The sequence of the target, translation initiation factor IF-1, was: MAKKDGAIEVEGRVVEPLPNAMFRIELENGHKVLAHISGKMRQHYIRILPEDRVVVELSPYDLSRGRIVYRYK

The starting binder was a nanobody with the sequence: QVQLQESGGGLVQAGGSLRLSCAASGSTGIIAAMDWDRQAPGKQRELVATIQRLGRTKYADSVKGRFTISRDNAKNTVYLQMNSLKPEDTAVYYCNALELARGRPPRRYWGQGTQVTVSS

The site ran from the target's amino-terminal segment, including Lys4, along the strand from Ile8 to Glu11, and took in the turn from Leu27 to His31 and a loop bearing Leu63. All three complementarity-determining regions (CDRs) of the nanobody reached it. Residues are numbered sequentially along each chain, not by an antibody scheme.

The structures and binding effects described here were computed, so they are plausible estimates rather than measurements. Each mutant was built from, and compared with, the best design up to that point, called the incumbent. Every swap was in the binder.

## Mutant 1: position 59

Valine was put in place of Tyr59, a CDR2 residue that only grazed target Ala2. Predicted binding was essentially unchanged, and the starting design remained the incumbent. The valine made no lasting contact, and the aromatic ring had probably contributed little.

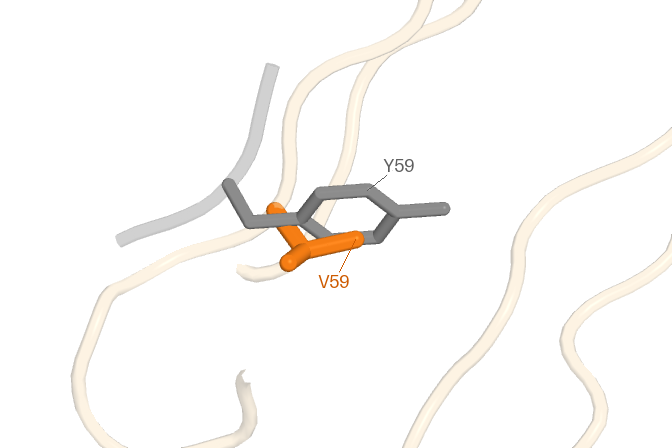
Valine in place of Tyr59, with no target residue near enough to draw; in the close-ups, old side chains are gray, new ones orange and target residues blue. The close-ups each come from a single predicted structure, whose polar contacts are dashed; the text follows the consensus of the predictions, so the two can differ.

## Mutant 2: positions 28 and 29

In CDR1, serine replaced Thr28, which had no stable target contact, and arginine replaced Gly29, which brushed target Asn29. Computed binding went down, and the pair was dropped. The model could not place this mutant reliably. Losing glycine's flexibility may have disturbed the loop, though neither swap was tested alone.

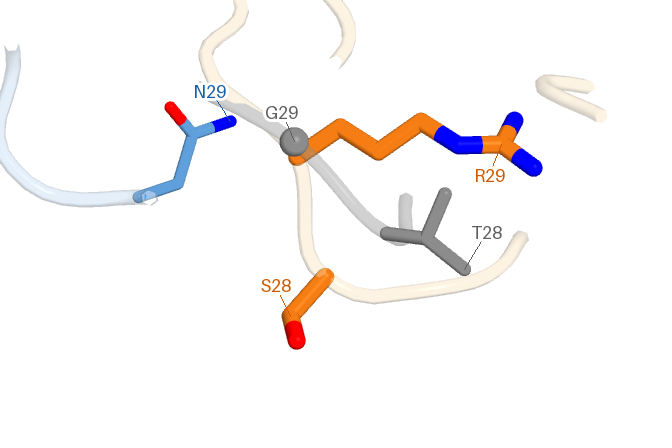
Serine in place of Thr28 and arginine in place of Gly29, near target Asn29.

## Mutant 3: positions 106 and 108

This mutant had tyrosine in place of Pro106 and valine in place of Arg108, both in CDR3. The proline had rested on target Leu63, and the arginine had lain against target Lys4 despite their like charges. The mutant was a much poorer predicted binder and was discarded. Its position on the target was uncertain. Any relief of charge repulsion was perhaps outweighed by lost packing or an altered loop shape.

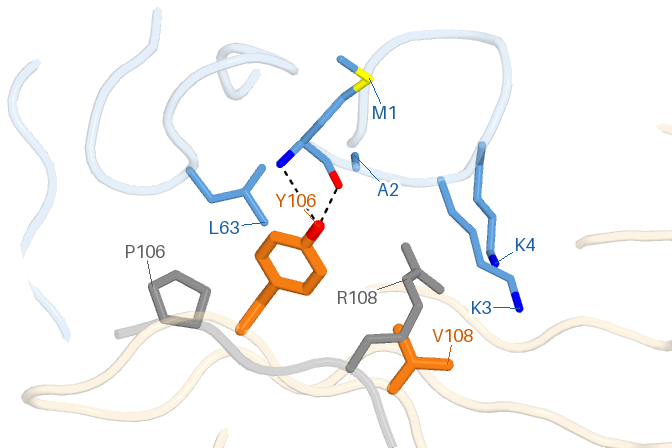
Tyrosine in place of Pro106 and valine in place of Arg108, with target Met1 to Lys4 and Leu63.

## Mutant 4: position 56

Glutamate took the place of Arg56 in CDR2, which had formed a salt bridge with target Glu9. Predicted binding was sharply reduced, so the arginine stayed. No dependable arrangement emerged, but the swap presumably turned an attraction into a repulsion beside an acidic strand.

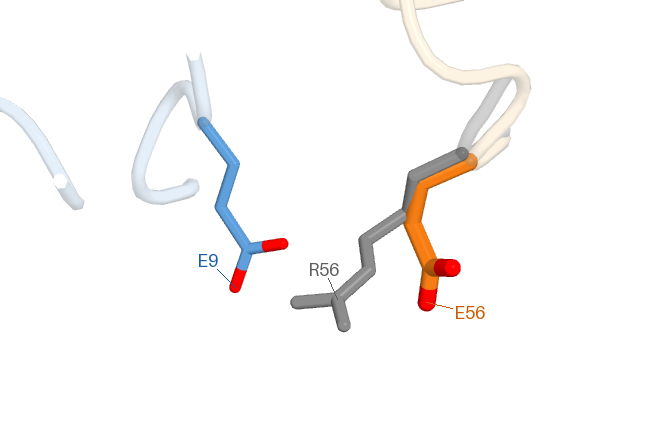
Glutamate in place of Arg56, beside target Glu9.

## Mutant 5: position 102

Lysine was placed at Arg102, a CDR3 residue lying against target Gly30. By the model, the mutant was about as likely to bind as the incumbent, which was retained. Lysine made the same contact, suggesting that either long, basic side chain could serve.

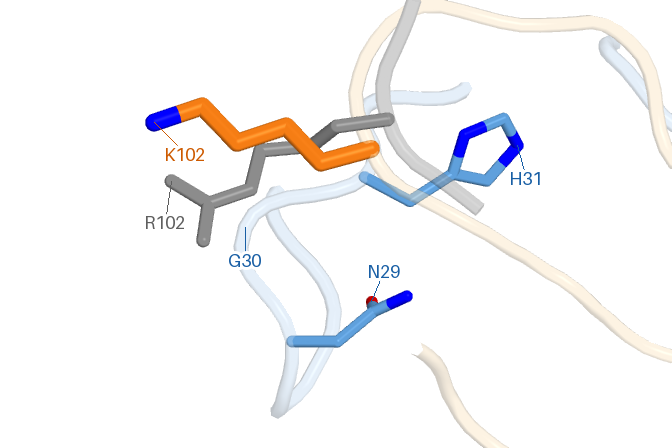
Lysine in place of Arg102, with target Asn29, Gly30 and His31.

## Mutant 6: position 100

Glutamine replaced Leu100 in CDR3, whose side chain met target His31 and whose backbone hydrogen-bonded to target Asn29. Computed binding went down steeply, and the leucine was kept. The model found no convincing placement. Glutamine retains the backbone groups, so the likely loss was the fit of leucine's branched, nonpolar side chain.

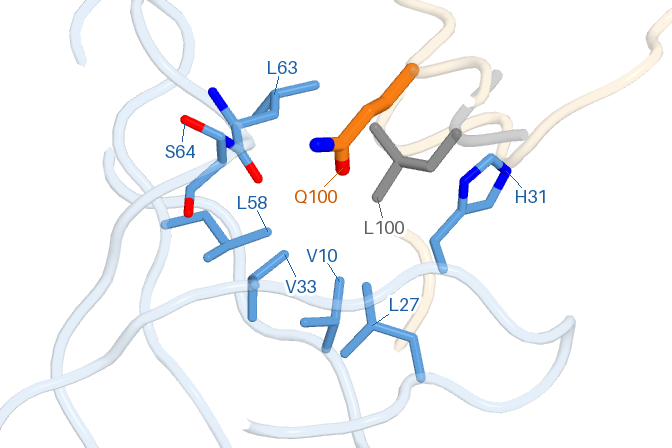
Glutamine in place of Leu100, among target Val10, Leu27, His31, Val33, Leu58 and Leu63.

## Mutant 7: position 30

Tyrosine was put in place of Ile30, the CDR1 residue resting against target Leu27, Glu28 and Asn29. Predicted binding was improved, and this mutant became the incumbent. Tyrosine kept those contacts, reached target Val10 and hydrogen-bonded to the backbone of target Glu11. Its longer ring and polar tip appeared to let it span the turn and the neighbouring strand.

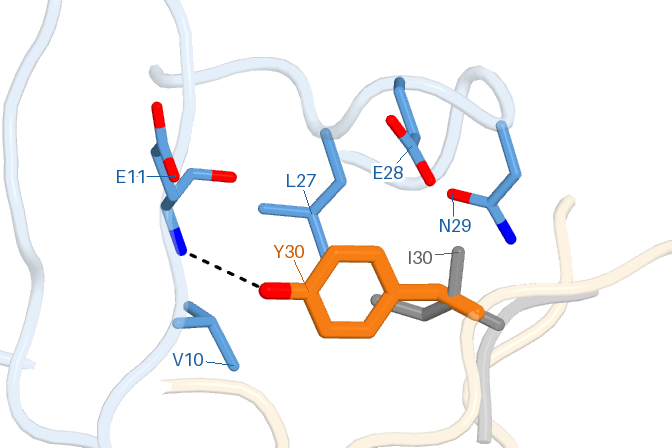
Tyrosine in place of Ile30, with target Val10, Glu11, Leu27, Glu28 and Asn29.

## Mutant 8: positions 52 and 54

CDR2 received glycine in place of Gln52 and tyrosine in place of Leu54. The glutamine had hydrogen-bonded to the backbone of target Ala7 and Glu9 and touched Ile8; the leucine had covered target Glu9, Val10, Glu11 and Val55. The mutant was far less likely to bind, by the model, and was set aside. It could not be positioned with confidence. Glycine cannot make the side-chain hydrogen bonds, and tyrosine may have fitted poorly, so either could have been responsible.

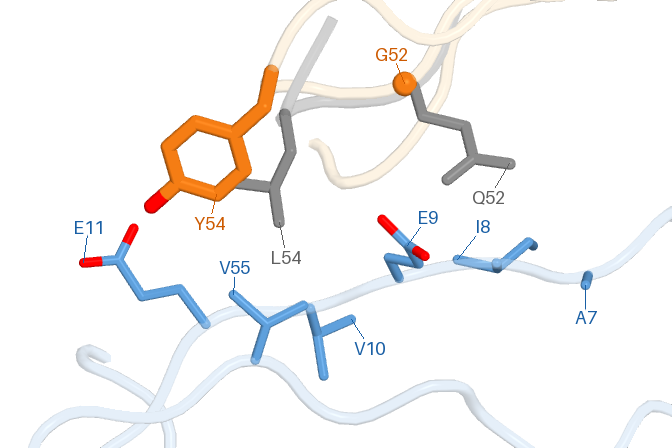
Glycine in place of Gln52 and tyrosine in place of Leu54, laid onto the earlier design's pose, with target Ala7 to Glu11 and Val55.

## Mutant 9: positions 32 and 35

In CDR1, glycine replaced Ala32, which grazed target Ile8 and Val10, and tryptophan replaced Asp35. The aspartate, paired with target Lys4 in the starting design, now only brushed target Lys3. Computed binding held roughly level, and the incumbent stood. The binder sat differently, and neither new residue made a persistent contact. Given that shift, the result said little about either position in the earlier arrangement.

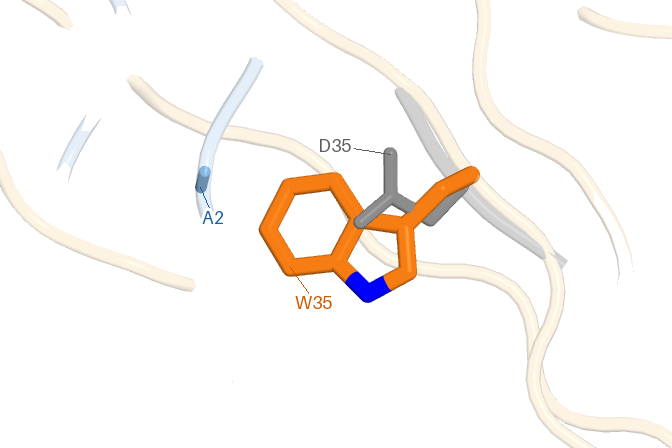
Tryptophan in place of Asp35, near target Ala2, with the old binder laid onto the new pose.

## Mutant 10: positions 32 and 53

Leucine was put in place of Ala32, with its light touch on target Ile8 and Val10, and isoleucine in place of Arg53, a CDR2 residue salt-bridged to target Glu28. The mutant was a better predicted binder, and both swaps passed into the new incumbent.

Leu32 nestled against target Ile8, Leu58 and Leu63, whereas Ile53 only skimmed target Glu9 and Val10, without the salt bridge. Binder Lys58 gained a hydrogen bond to the backbone of target Asp5. Meanwhile, binder Tyr30 lost its links to target Val10 and Glu11, and binder Ala101 lost its backbone hydrogen bond to target His31. Filling a hydrophobic patch plausibly outweighed these losses, although the two swaps were never separated.

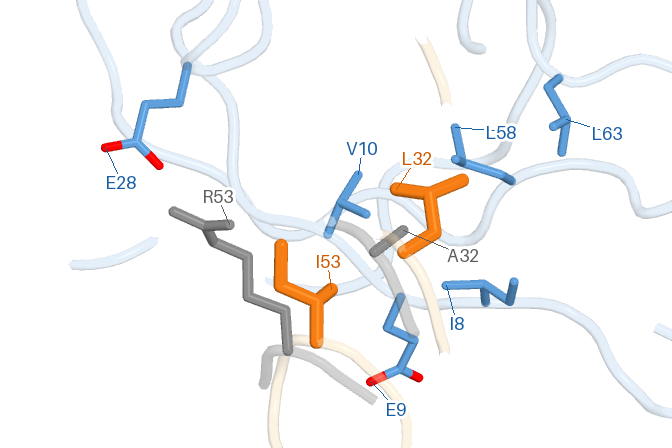
Leucine in place of Ala32 and isoleucine in place of Arg53, with target Ile8, Glu9, Val10, Glu28, Leu58 and Leu63.

## Mutant 11: positions 52 and 102

Serine replaced Gln52, which touched target Ile8 and hydrogen-bonded to the backbone of target Ala7, and proline replaced Arg102, which lay on target Gly30. Predicted binding was greatly reduced, and neither swap was kept. The modelled complex was too uncertain to inspect. Serine may have been too short to reach the strand, or proline may have distorted CDR3.

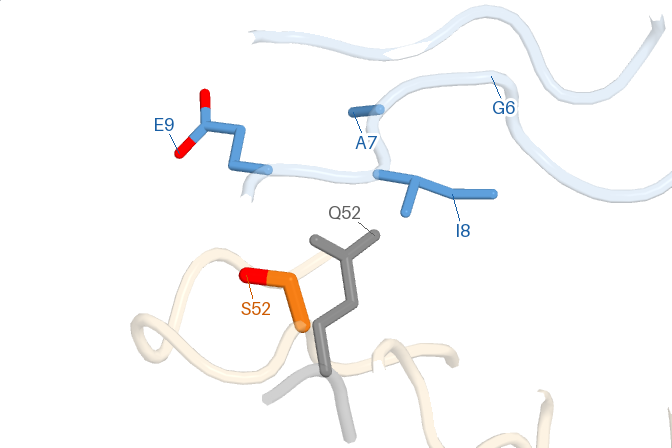
Serine in place of Gln52, beside target Gly6, Ala7, Ile8 and Glu9.

## Mutant 12: positions 32 and 59

This mutant carried tyrosine in place of Leu32, which sat against target Ile8, Leu58 and Leu63, and tryptophan in place of Tyr59, which had no regular contact. Computed binding went down markedly, leaving the incumbent in place. No trustworthy placement was found. Since position 59 had tolerated valine, crowding by tyrosine at 32 seemed the likelier cause, but the bulky tryptophan could not be excluded.

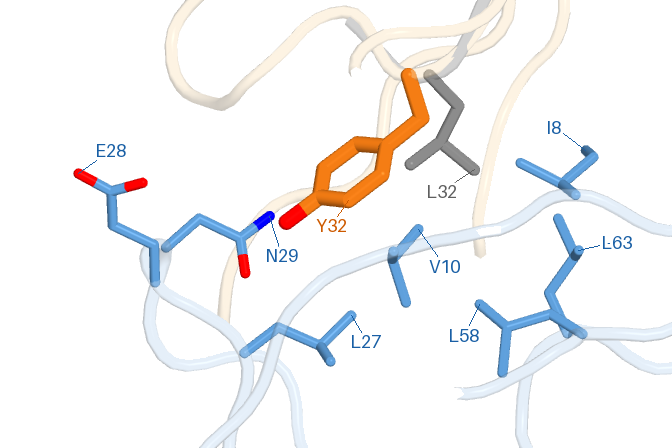
Tyrosine in place of Leu32, with target Ile8, Val10, Leu27 to Asn29, Leu58 and Leu63.

## Mutant 13: positions 32 and 35

Asparagine replaced Leu32 at the same hydrophobic patch, and alanine replaced Asp35, by then without a consistent target contact. The model judged the mutant much less likely to bind, and it was not carried forward. The binder shifted, with Asn32 touching target Val10 and hydrogen-bonding to the backbone of target Glu11, and Ala35 making no stable contact. A polar amide was probably a poor substitute for leucine's packing, though the alanine may have contributed.

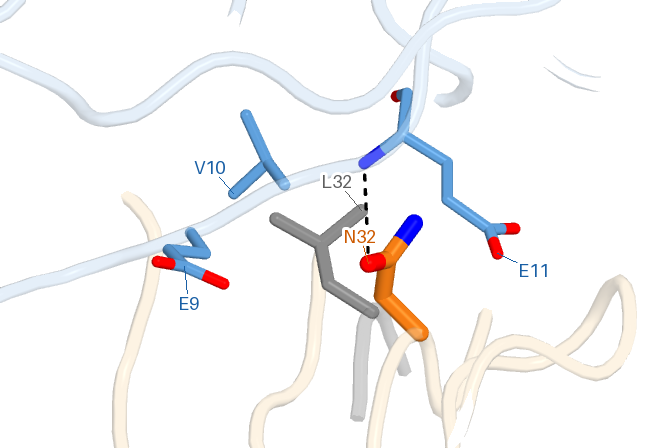
Asparagine in place of Leu32, with target Glu9, Val10 and Glu11, and the old binder laid onto the new pose.

## Mutant 14: positions 52 and 100

Valine was put in place of Gln52, still engaging target Ala7 and Ile8, and methionine in place of Leu100, which now touched target Leu63 as well as His31 and Asn29. The result was a far poorer predicted binder, and the incumbent was retained. The model settled on no clear arrangement. Valine lacks glutamine's hydrogen-bonding amide and methionine lacks leucine's branching; either loss could have mattered.

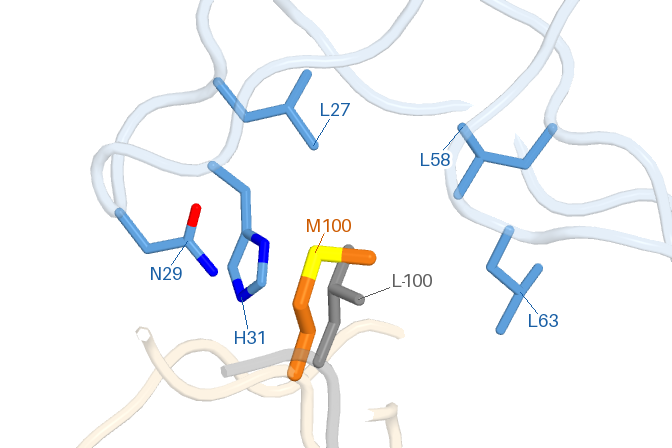
Methionine in place of Leu100, with target Leu27, Asn29, His31, Leu58 and Leu63.

## Mutant 15: position 101

Proline replaced Ala101, a CDR3 residue in glancing contact with target Asn29 and His31. Computed binding went up, and the mutant became the incumbent. Proline touched the same residues just as lightly, and binder Lys58 lost its hydrogen bond to target Asp5, so the contacts did not explain the gain. Proline may have stiffened the loop in a suitable shape.

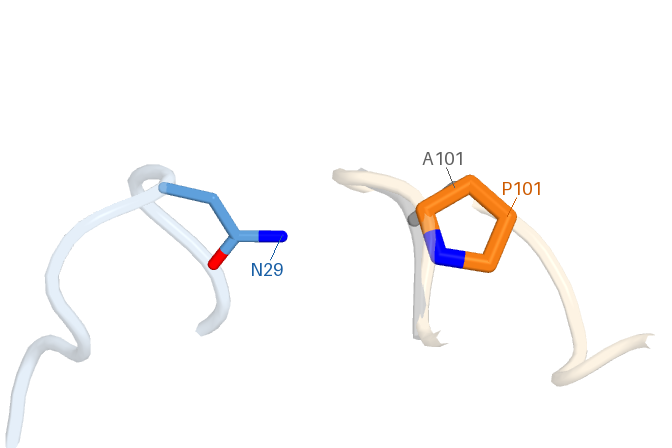
Proline in place of Ala101, near target Asn29.

## Mutant 16: position 54

Aspartate was put in place of Leu54, which lay across target Glu9, Val10 and Glu11. Predicted binding was heavily reduced, and the leucine stayed. The mutant could not be placed reliably. The swap presumably gave up nonpolar packing while setting a negative charge beside the target's glutamates.

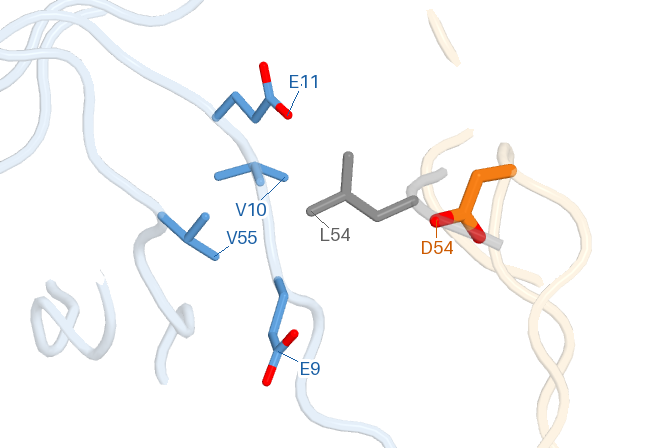
Aspartate in place of Leu54, with target Glu9, Val10, Glu11 and Val55.

## The resulting design

The best design was mutant 15, which carried Tyr30, Leu32, Ile53 and Pro101. It was a far better predicted binder than the starting nanobody, and its interface was modelled with confidence.

Its sequence was: QVQLQESGGGLVQAGGSLRLSCAASGSTGYILAMDWDRQAPGKQRELVATIQILGRTKYADSVKGRFTISRDNAKNTVYLQMNSLKPEDTAVYYCNALELPRGRPPRRYWGQGTQVTVSS

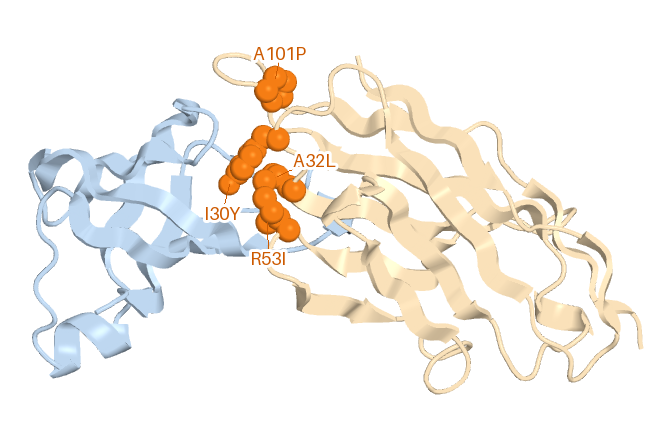
The whole final complex, with the target pale blue, the binder pale orange and the side chains that differ from the start as orange spheres.

## What the predictions favored

The predictions favored close nonpolar packing. Leucine suited binder position 32, against target Ile8 and Leu58; position 54, across target Glu9 to Glu11; and position 100, against target His31 and Leu63. Tyrosine was preferred to isoleucine at 30, beside target Leu27 and Asn29, and proline to alanine at 101. Glutamine at 52 hydrogen-bonded to the target backbone, and every mutant lacking it fared much worse, though each carried a second swap.

Among charged positions, arginine was favored over glutamate at 56, while arginine or lysine served at 102. In the final model, binder Asp35 and framework Asp37 formed salt bridges with target Lys4, framework Trp110 lay against that lysine, and binder Arg108 paired with target Asp5. These contacts were not tested singly.

The clearest things to avoid, by the model, were acidic side chains at 54 or 56, facing the target's acidic strand, and polar glutamine at 100. On the weaker evidence of paired swaps, the predictions also disfavored tyrosine or asparagine at 32, tyrosine at 54, methionine at 100, and replacing Pro106 and Arg108 together.